User: What is the target, and where does the binder sit on it?

Advisor: The target is the peptidoglycan-associated lipoprotein Pal from Acidithiobacillus. The site combines a helical face, from Glu52 to Gln67, with the nearby loop from Asn12 to Ala15. All structures and outcomes here are computed, not measured.

User: The binder is a nanobody, numbered sequentially along its chain rather than by an antibody scheme.

Target sequence: MPQNLRVHFAFNSGAMDAQAQQIATQNAQFMVAHPHVQVRLEGNTDDRGTQEYNLALGEQRAETVKQFLQSQGVSAARISTVSFGKDNPLCTTNDSACWARNRRVDFVYSGGYNG

Starting nanobody: QVQLQESGGGLVQAGGSLRLSCAASGRTSSILISGWFRKAPGKEREFVAAIVMATDRAYYADSVKGRFAFSRDNAKNTVYLQMNSLKPEDTAVYYCVADALPDPDSDDPSTTEYWGQGTQVTVSS

Folding the sequences together gives this model.
């Protein structure tokens, strides 16, 4: 299992930077090596703006990561997406460090060798 | 680069309808989210509606749910906002907005948000 199960995003962005692509590549390599593993990609935002907009942004972030995993050889059938918008925060303080932590997609694995 | 051009604004009586259009040009395949924001005099800019291009799923502000509907025509690179049951409080400049992949050839490659110039909607009582 990869050491990093989380990619981060800039404010109001659904695009992956080079670091996010590197983390997603490591997770794709893990999934290719373990063909029964499933992943749920959980899209999240910081708490600025409305939940309605943040649901859209979280969904786009998760879909961006899904499309990247598919480009690395992971079948779409093994990847699900969900958006929490701003309703699943890691922290709730109103500062730039907390906002940056919340702008993320989490990789949540299930299945595998024992399944 | 992405360019956005709004149209369809105008003056309408309360209870009436308008359809806004936003035509996109340039790097249109890089657009991830299309949306509408509005700005009324003396108020902060507010979210109206957005669509996630990958899923075709639309989201709306509570103040417009049930009255406004988002649609798109991918062949024309155009999104629409159908506005029904218009109220005087809907009076604003409506801006089309797009969030897109970074353009490495631009002067600022970190730029991912693009705005149209706006179209005025005026709802008279």
């Amino acid at each position: 299992m990869p050491q990093n199960l989380r990619v981060h995003f800039a404010f109001n962005s659904g695009a992956m930077d080079a670091q996010a692509q590197q983390i997603a590549t490591q997770n794709a390599q893990f999934m290719v090596a373990h063909p029964h593993v499933q992943v749920r990609l959980e899209g999240n935002t910081d708490d600025r703006g409305t939940q309605e907009y943040n649901l859209a942004l979280g969904e786009q972030r998760a879909e961006t990561v899904k499309q990247f995993l598919q480009s690395q050889g992971v079948s779409a059938a093994r990847i699900s997406t969900v958006s929490f918008g701003k309703d699943n925060p890691l922290c709730t303080t109103n500062d730039s460090a907390c906002w940056a932590r919340n702008r993320r997609v989490d990789f949540v694995y299930s299945g595998g060798y024992n399944g | 680069q992405v360019q956005l051009q709004e149209s369809g604004g105008g003056l309408v009586q309360a209870g009436g309808s308008l359809r806004l259009s936003c035509a996109a040009s340039g790097r249109t395949s890089s657009i991830l989210i299309s949306g509408w924001f509005r700005k009324a005099p003396g108020k902060e800019r507010e979210f109206v509606a957005a669509i996630v291009m990958a899923t075709d799923r639309a989201y709306y502000a509570d103040s417009v749910k049930g009255r406004f509907a988002f649609s798109r025509d991918n062949a024309k690179n155009t999104v629409y906002l159908q506005m029904n049951s218009l109220k005087p409080e809907d009076t604003a400049v409506y801006y089309c907005v797009a969030d897109a992949l970074p353009d490495p050839d631009s002067d600022d490659p970190s730029t991912t948000e693009y705005w149209g110039q706006g179209t005025q909607v005026t709802v008279s009582s």

Each candidate is compared with the incumbent, the best design so far. What does V52S in CDR2 do?

Advisor: It is expected to reduce affinity sharply. The binder's Val52 rests against the target's Ala56, Glu59 and Gln60, whereas with serine no reliable binding arrangement emerges. A small polar side chain probably cannot replace that nonpolar support against the helix.

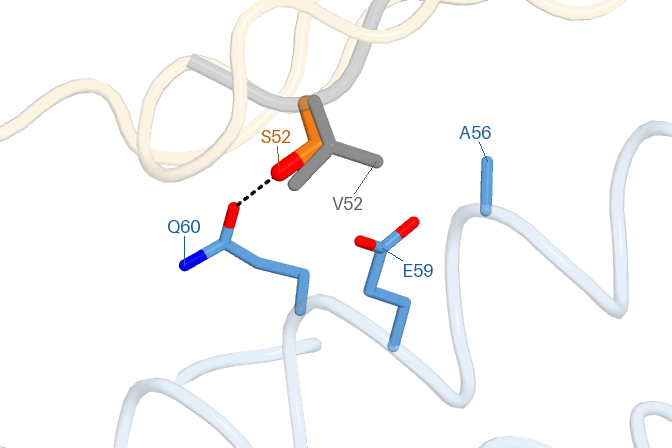
V52S beside the target's Ala56, Glu59 and Gln60, with the old side chain gray, the new one orange and target residues blue. Each close-up shows one of several predicted models, with close polar atoms joined by dashes; the text goes by what most predictions agree on, which may be fewer bonds.

User: What about E113D in CDR3?

Advisor: Predicted affinity is essentially unchanged. The binder's Glu113 only grazes the target's Asn12, and the shorter aspartate makes no lasting contact, so little appears to be lost. The starting design remains the incumbent.

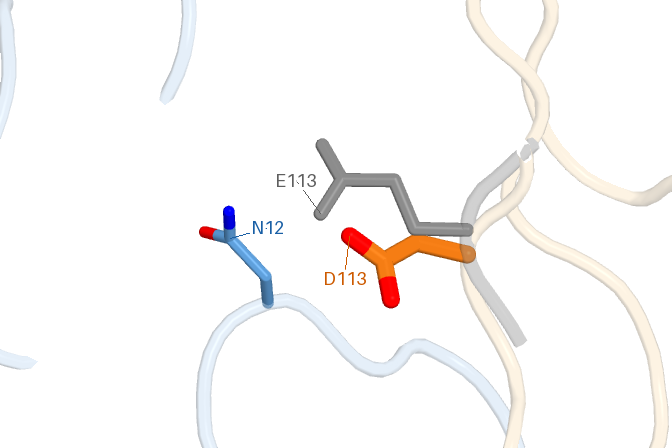
E113D near the target's Asn12.

User: And D99L, in the same loop?

Advisor: This mutation is expected to enhance affinity greatly, and it enters the incumbent. The binder's Asp99 lies against the target's Ser13 and hydrogen-bonds to the backbone of Gly14. Leucine instead leans on the target's Asn12, which also gains a hydrogen bond from the binder's Glu113. Removing a charge that is costly to bury may contribute, along with the new packing.

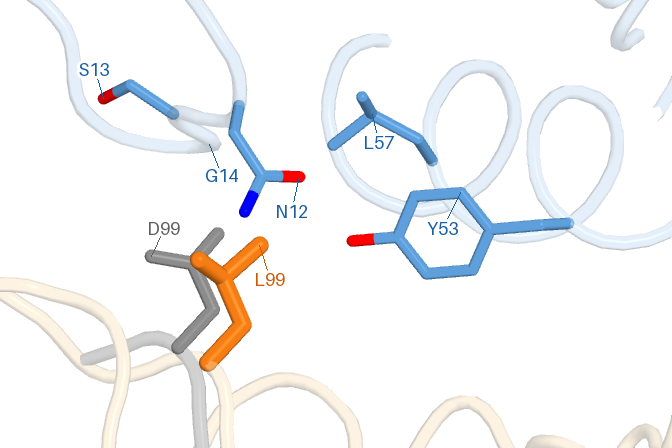
D99L with the target's Asn12, Ser13, Gly14, Tyr53 and Leu57.

User: How does I33L in CDR1 fare?

Advisor: No real change in affinity is expected, so the incumbent stays. The binder's Ile33 contacts the target's Leu57 and Gln60, while leucine contacts Ala56. One nonpolar contact seems to substitute for another.

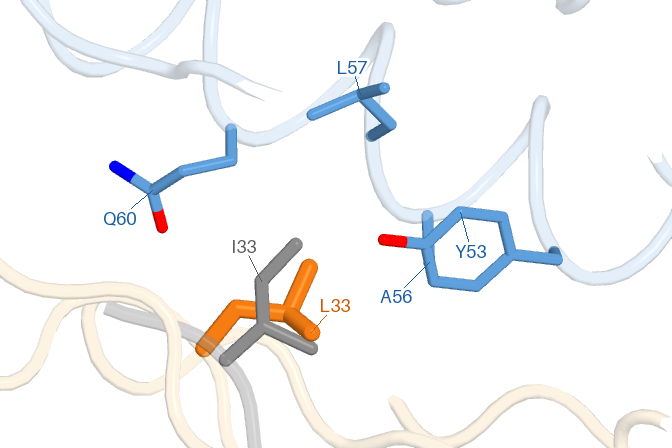
I33L with the target's Tyr53, Ala56, Leu57 and Gln60.

User: Suppose R57I in CDR2 is combined with L101S in CDR3.

Advisor: The pair is expected to hurt badly. In the incumbent, the binder's Arg57 forms a salt bridge with the target's Glu59, which isoleucine hardly reaches. The binder's Thr55 and Tyr59 also lose their hydrogen bonds to that glutamate. Serine at 101 gives up only a faint contact with the target's Ala15. The disrupted polar network is the likelier cause, though the mutations are not separated.

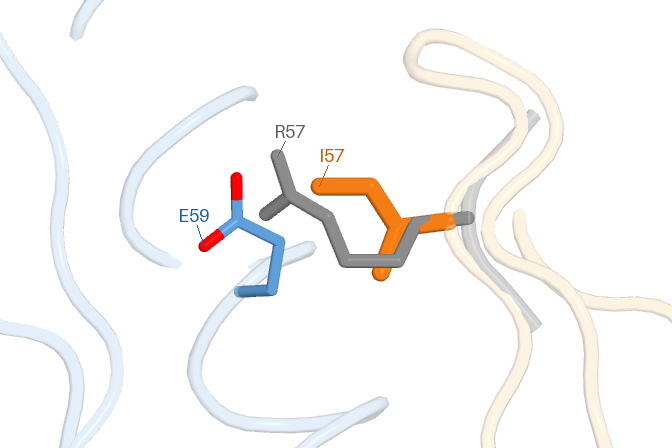
R57I beside the target's Glu59.

User: What happens with I33P?

Advisor: A large loss of affinity is expected. Proline keeps none of isoleucine's hold on the target's Leu57 and Gln60, and the nanobody shifts. Its Leu32 comes off the target's Gly14 and Gln60, and its Thr55 stops packing against Glu59. Proline's constrained backbone may distort CDR1.

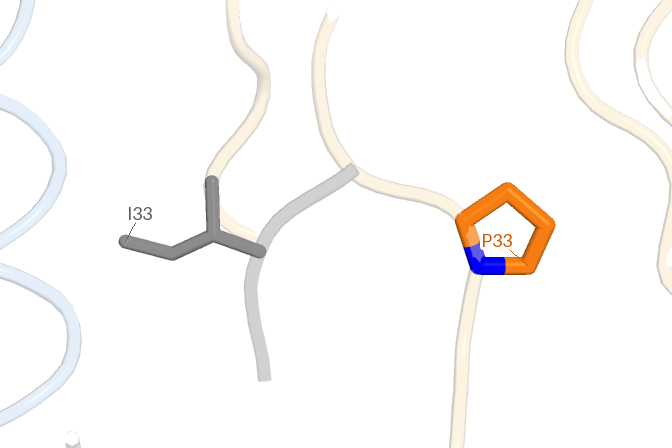
I33P with the old binder laid onto the new pose, and no target residue close enough to draw.

User: And L32G together with I33L, both in CDR1?

Advisor: This candidate is expected to help, and it becomes the incumbent. The binder's Leu32 lies against the target's Gly14 and Gln60, while glycine merely brushes Gln60. Residue 33 trades the target's Leu57 for Ala56 and keeps Gln60. Since I33L alone is neutral, the gain seems to need glycine, which may give the loop room to settle.

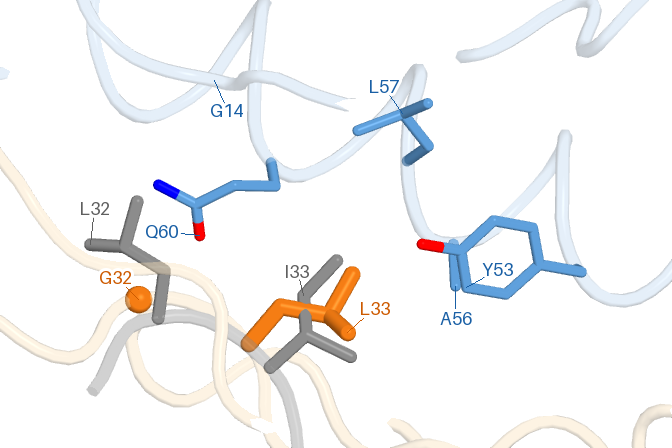
L32G and I33L with the target's Gly14, Tyr53, Ala56, Leu57 and Gln60.

User: What of Y59A in CDR2 with L99M?

Advisor: Together they are expected to reduce affinity severely. The binder's Tyr59 covers the target's Leu55, Ala56 and Glu59 and hydrogen-bonds to that glutamate, while its Leu99 meets the target's Asn12. The candidate has no dependable docked position. Losing the ring is a plausible cause, but methionine may share the blame.

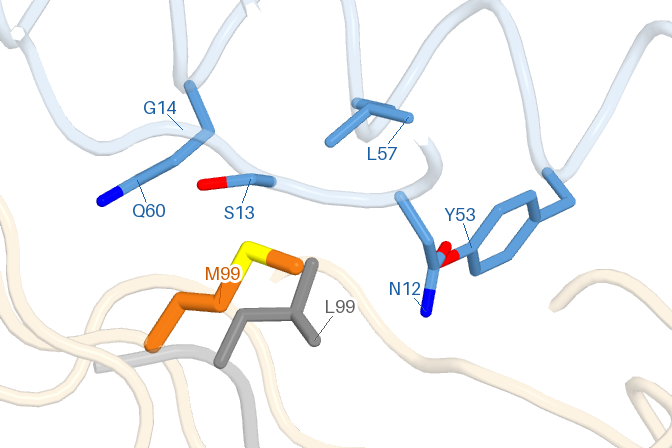
L99M with the target's Asn12, Ser13, Gly14, Tyr53, Leu57 and Gln60.

User: What does L101A in CDR3 do?

Advisor: It is expected to enhance affinity and is carried forward. The binder's Leu101 only skims the target's Ala15, and alanine has no persistent contact, so the contacts do not explain the gain.

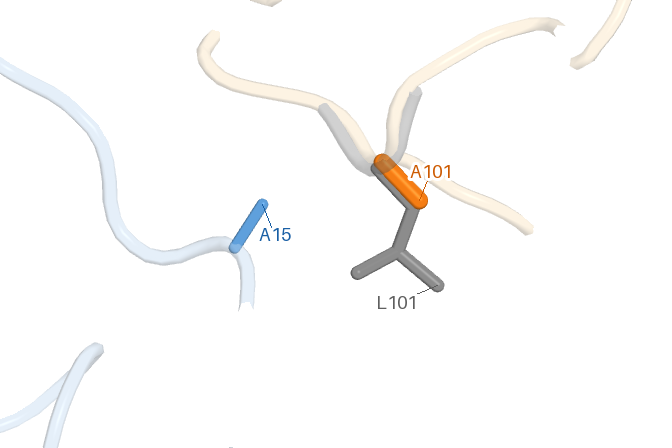
L101A near the target's Ala15.

User: How about L99V?

Advisor: Valine is expected to hurt a great deal. The binder's Leu99 sits firmly against the target's Asn12, whereas valine makes only glancing contact with Asn12, Gly14, Tyr53 and Gln60. The binder's Thr112 gains a hydrogen bond to the backbone of the target's Asn12, apparently too little to compensate. Being nonpolar seems insufficient without leucine's reach and shape.

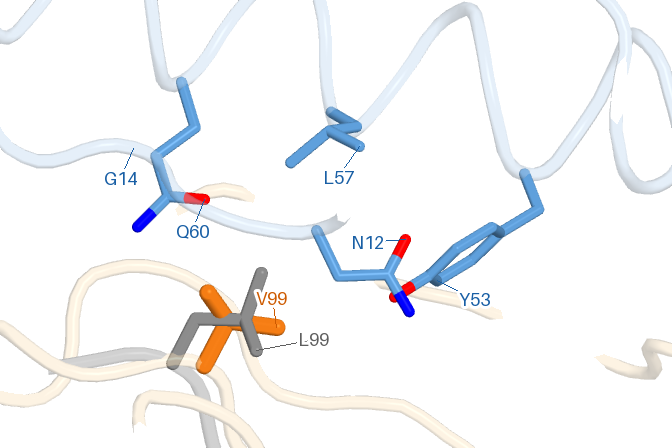
L99V with the target's Asn12, Gly14, Tyr53, Leu57 and Gln60.

User: And A50L, in CDR2?

Advisor: Affinity is expected to fall steeply. The binder's Ala50 lightly touches the target's Ala56. Leucine presses against both Tyr53 and Ala56 there, and the binder's Leu33 picks up the target's Leu57. Added contact does not account for a loss, though the larger side chain may crowd a tight space.

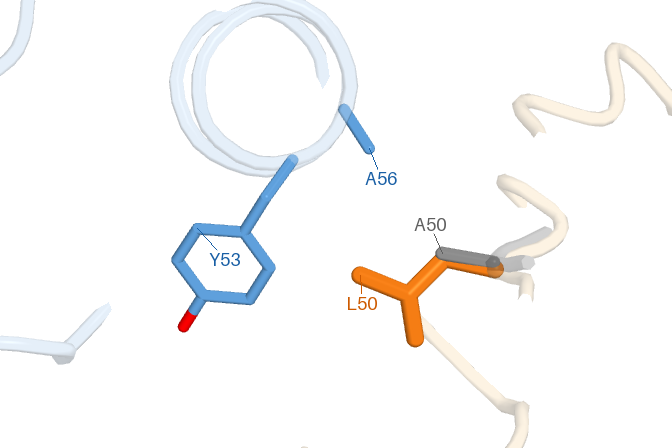
A50L beside the target's Tyr53 and Ala56.

User: What about L99K?

Advisor: This is expected to reduce affinity greatly. In place of leucine's packing on the target's Asn12, lysine hydrogen-bonds to that residue's side chain and backbone and to Tyr53, and lies against Leu57. Those bonds may not repay the cost of taking a charged group out of water.

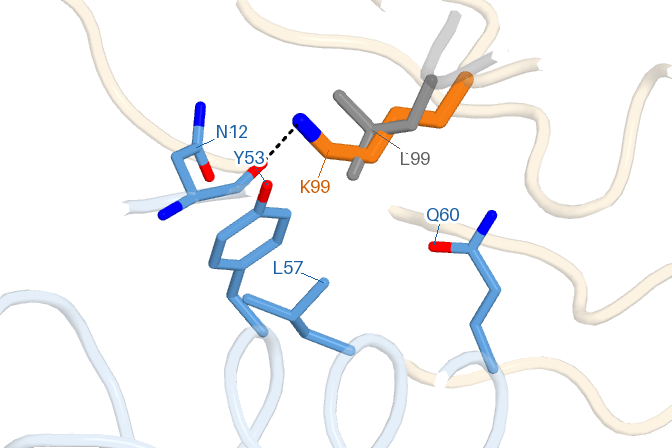
L99K with the target's Asn12, Tyr53, Leu57 and Gln60.

User: What if L33I restores the original isoleucine?

Advisor: The reversal is expected to hurt, so leucine stays. Isoleucine keeps leucine's contacts with the target's Ala56 and Gln60 and adds Leu57, which leaves the loss unexplained. The two are interchangeable beside the binder's original Leu32, so this preference may depend on having glycine next door.

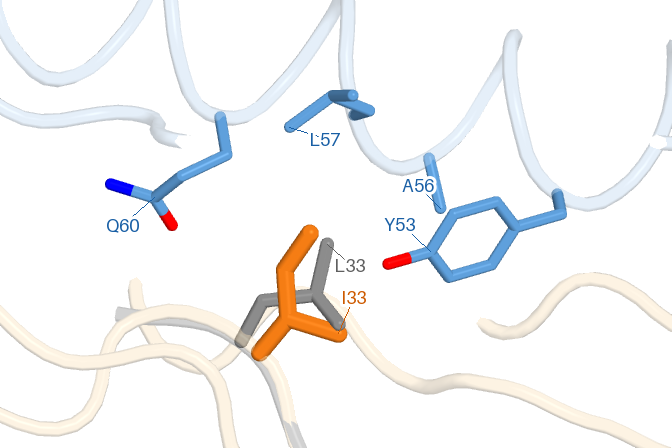
L33I with the target's Tyr53, Ala56, Leu57 and Gln60.

User: How does Y59K compare?

Advisor: It is expected to weaken binding considerably. Lysine still lies along the target's Leu55 and Ala56, but loses tyrosine's packing and hydrogen bond with the target's Glu59. A flexible chain seems a poor substitute for a broad ring, even with an opposite charge nearby.

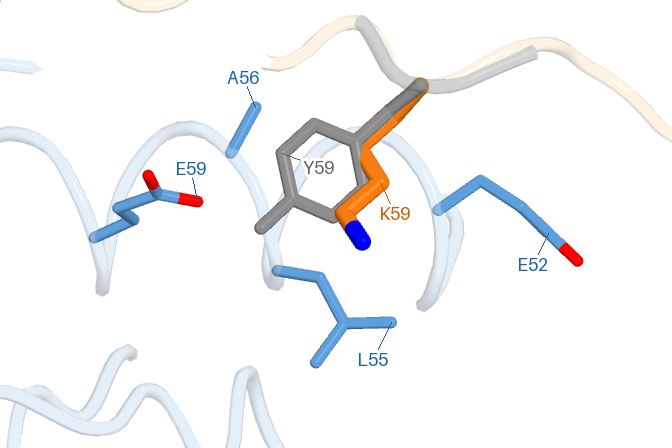
Y59K with the target's Glu52, Leu55, Ala56 and Glu59.

User: And G32N?

Advisor: Asparagine is expected to reduce affinity. It settles against the target's Gln60, which the binder's Gly32 scarcely reaches. The fuller contact brings no benefit, suggesting that space or backbone freedom matters more here.

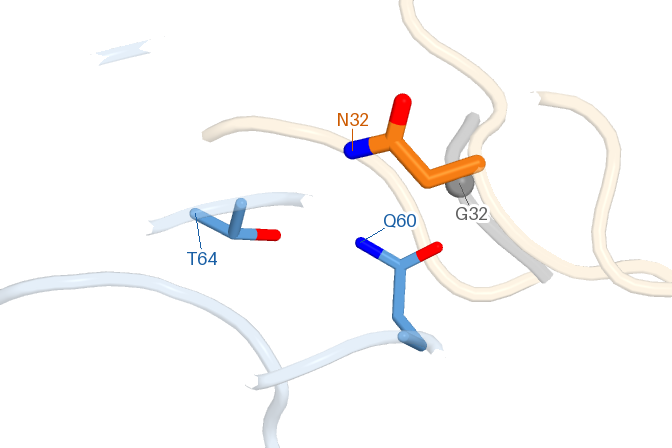
G32N near the target's Gln60 and Thr64.

User: What comes of Y59W with P102Q in CDR3?

Advisor: Affinity is expected to stay about level, and the incumbent holds. Tryptophan lacks tyrosine's hydrogen bond but still covers the target's Leu55, Ala56 and Glu59, and extends to Glu52. Glutamine loosens proline's contact with the target's Ala15, while the binder's Thr112 and Glu113 gain packing against Ala15 and Asn12, respectively. Another aromatic ring seems acceptable at 59, although the mutations could be offsetting each other.

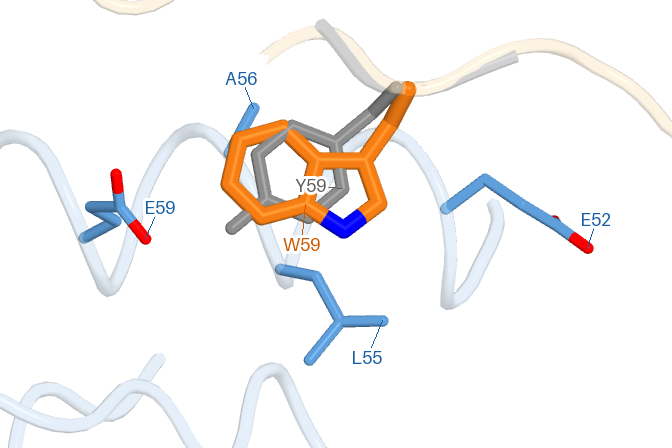
Y59W with the target's Glu52, Leu55, Ala56 and Glu59.

User: What about G32A with T55L in CDR2?

Advisor: This combination is expected to hurt substantially. Alanine at 32 makes fuller contact with the target's Gln60. Leucine at 55 keeps threonine's packing against the target's Glu59 and Glu63, but has no hydroxyl to bond with Glu59. The binder's Arg57 also loses its packing on that glutamate, and its Tyr59 loses its hydrogen bond. Either mutation could contribute.

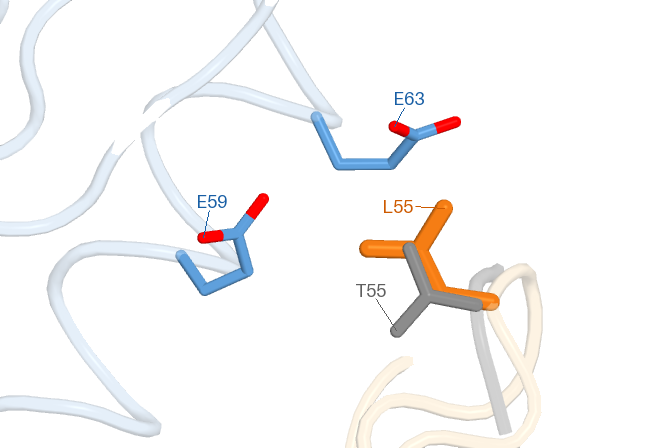
T55L beside the target's Glu59 and Glu63.

User: And G32L with Y59R?

Advisor: A large drop in affinity is expected. Leucine at 32 reaches the target's Gly14, Ala15 and Gln60, well beyond glycine's light touch. Arginine at 59 keeps the target's Leu55 and Ala56, and replaces tyrosine's packing and hydrogen bond on Glu59 with a salt bridge. Refilling position 32 and removing the ring both resemble earlier losses, but their shares are unknown.

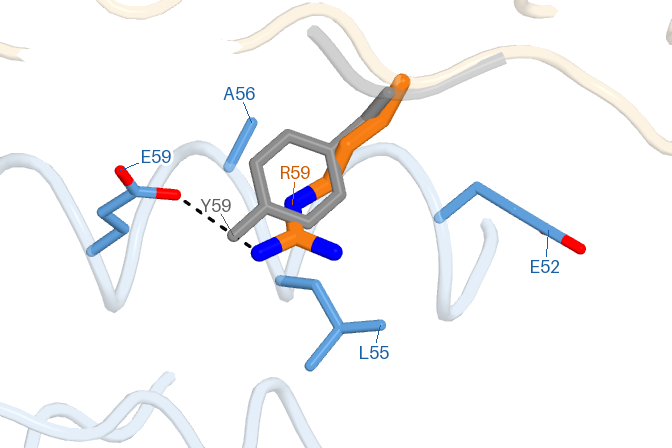
Y59R with the target's Glu52, Leu55, Ala56 and Glu59.

User: What does P109T in CDR3 do?

Advisor: It is expected to make little difference and is not kept. Neither proline nor threonine at this binder position stays in contact with the target.

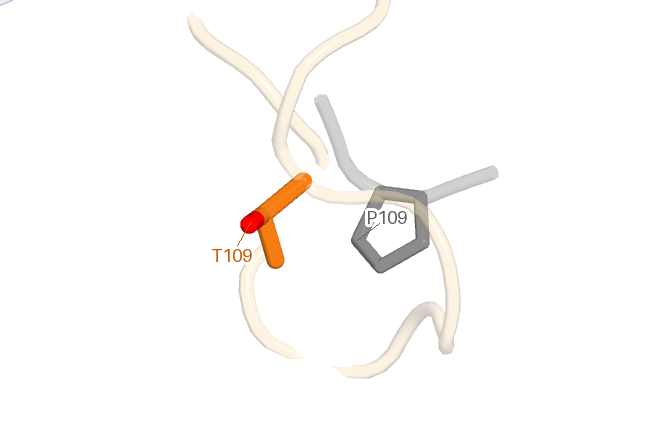
P109T, with no target residue close enough to draw.

User: Which design comes out best overall?

Advisor: The incumbent carrying L32G, I33L, D99L and L101A. Its predicted affinity is far better than the starting design's, and its interface is modelled with confidence.

Final nanobody: QVQLQESGGGLVQAGGSLRLSCAASGRTSSIGLSGWFRKAPGKEREFVAAIVMATDRAYYADSVKGRFAFSRDNAKNTVYLQMNSLKPEDTAVYYCVALAAPDPDSDDPSTTEYWGQGTQVTVSS

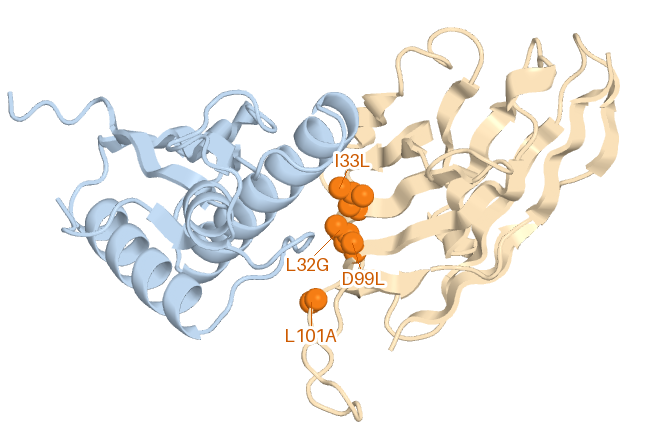
The whole final complex, with the target pale blue, the binder pale orange and side chains that differ from the start as orange spheres.

User: So what does this target want from a binder?

Advisor: The predictions favor nonpolar cover for the helix and polar partners for the target's Glu59. The binder's Val52, Leu33 and an aromatic ring at 59 cover the area around the target's Ala56, while its framework Phe37 and Phe47 meet the target's Tyr53. The binder's Thr55, Arg57 and Tyr59 supply hydrogen bonds and a salt bridge to the target's Glu59, though the evidence for needing Thr55 and Arg57 comes from paired mutations. At the target's loop, the favored arrangement is the binder's Leu99 against Asn12, with its Glu113 hydrogen-bonding alongside.

Elsewhere on the binder, the predictions favor small residues: glycine at 32 and alanine at 50 and 101. They argue against serine at 52, proline at 33, lysine at 59, and a charged or shorter side chain at 99. Extra contact alone is a poor guide, since several candidates touch more of this target yet are predicted to bind it less well.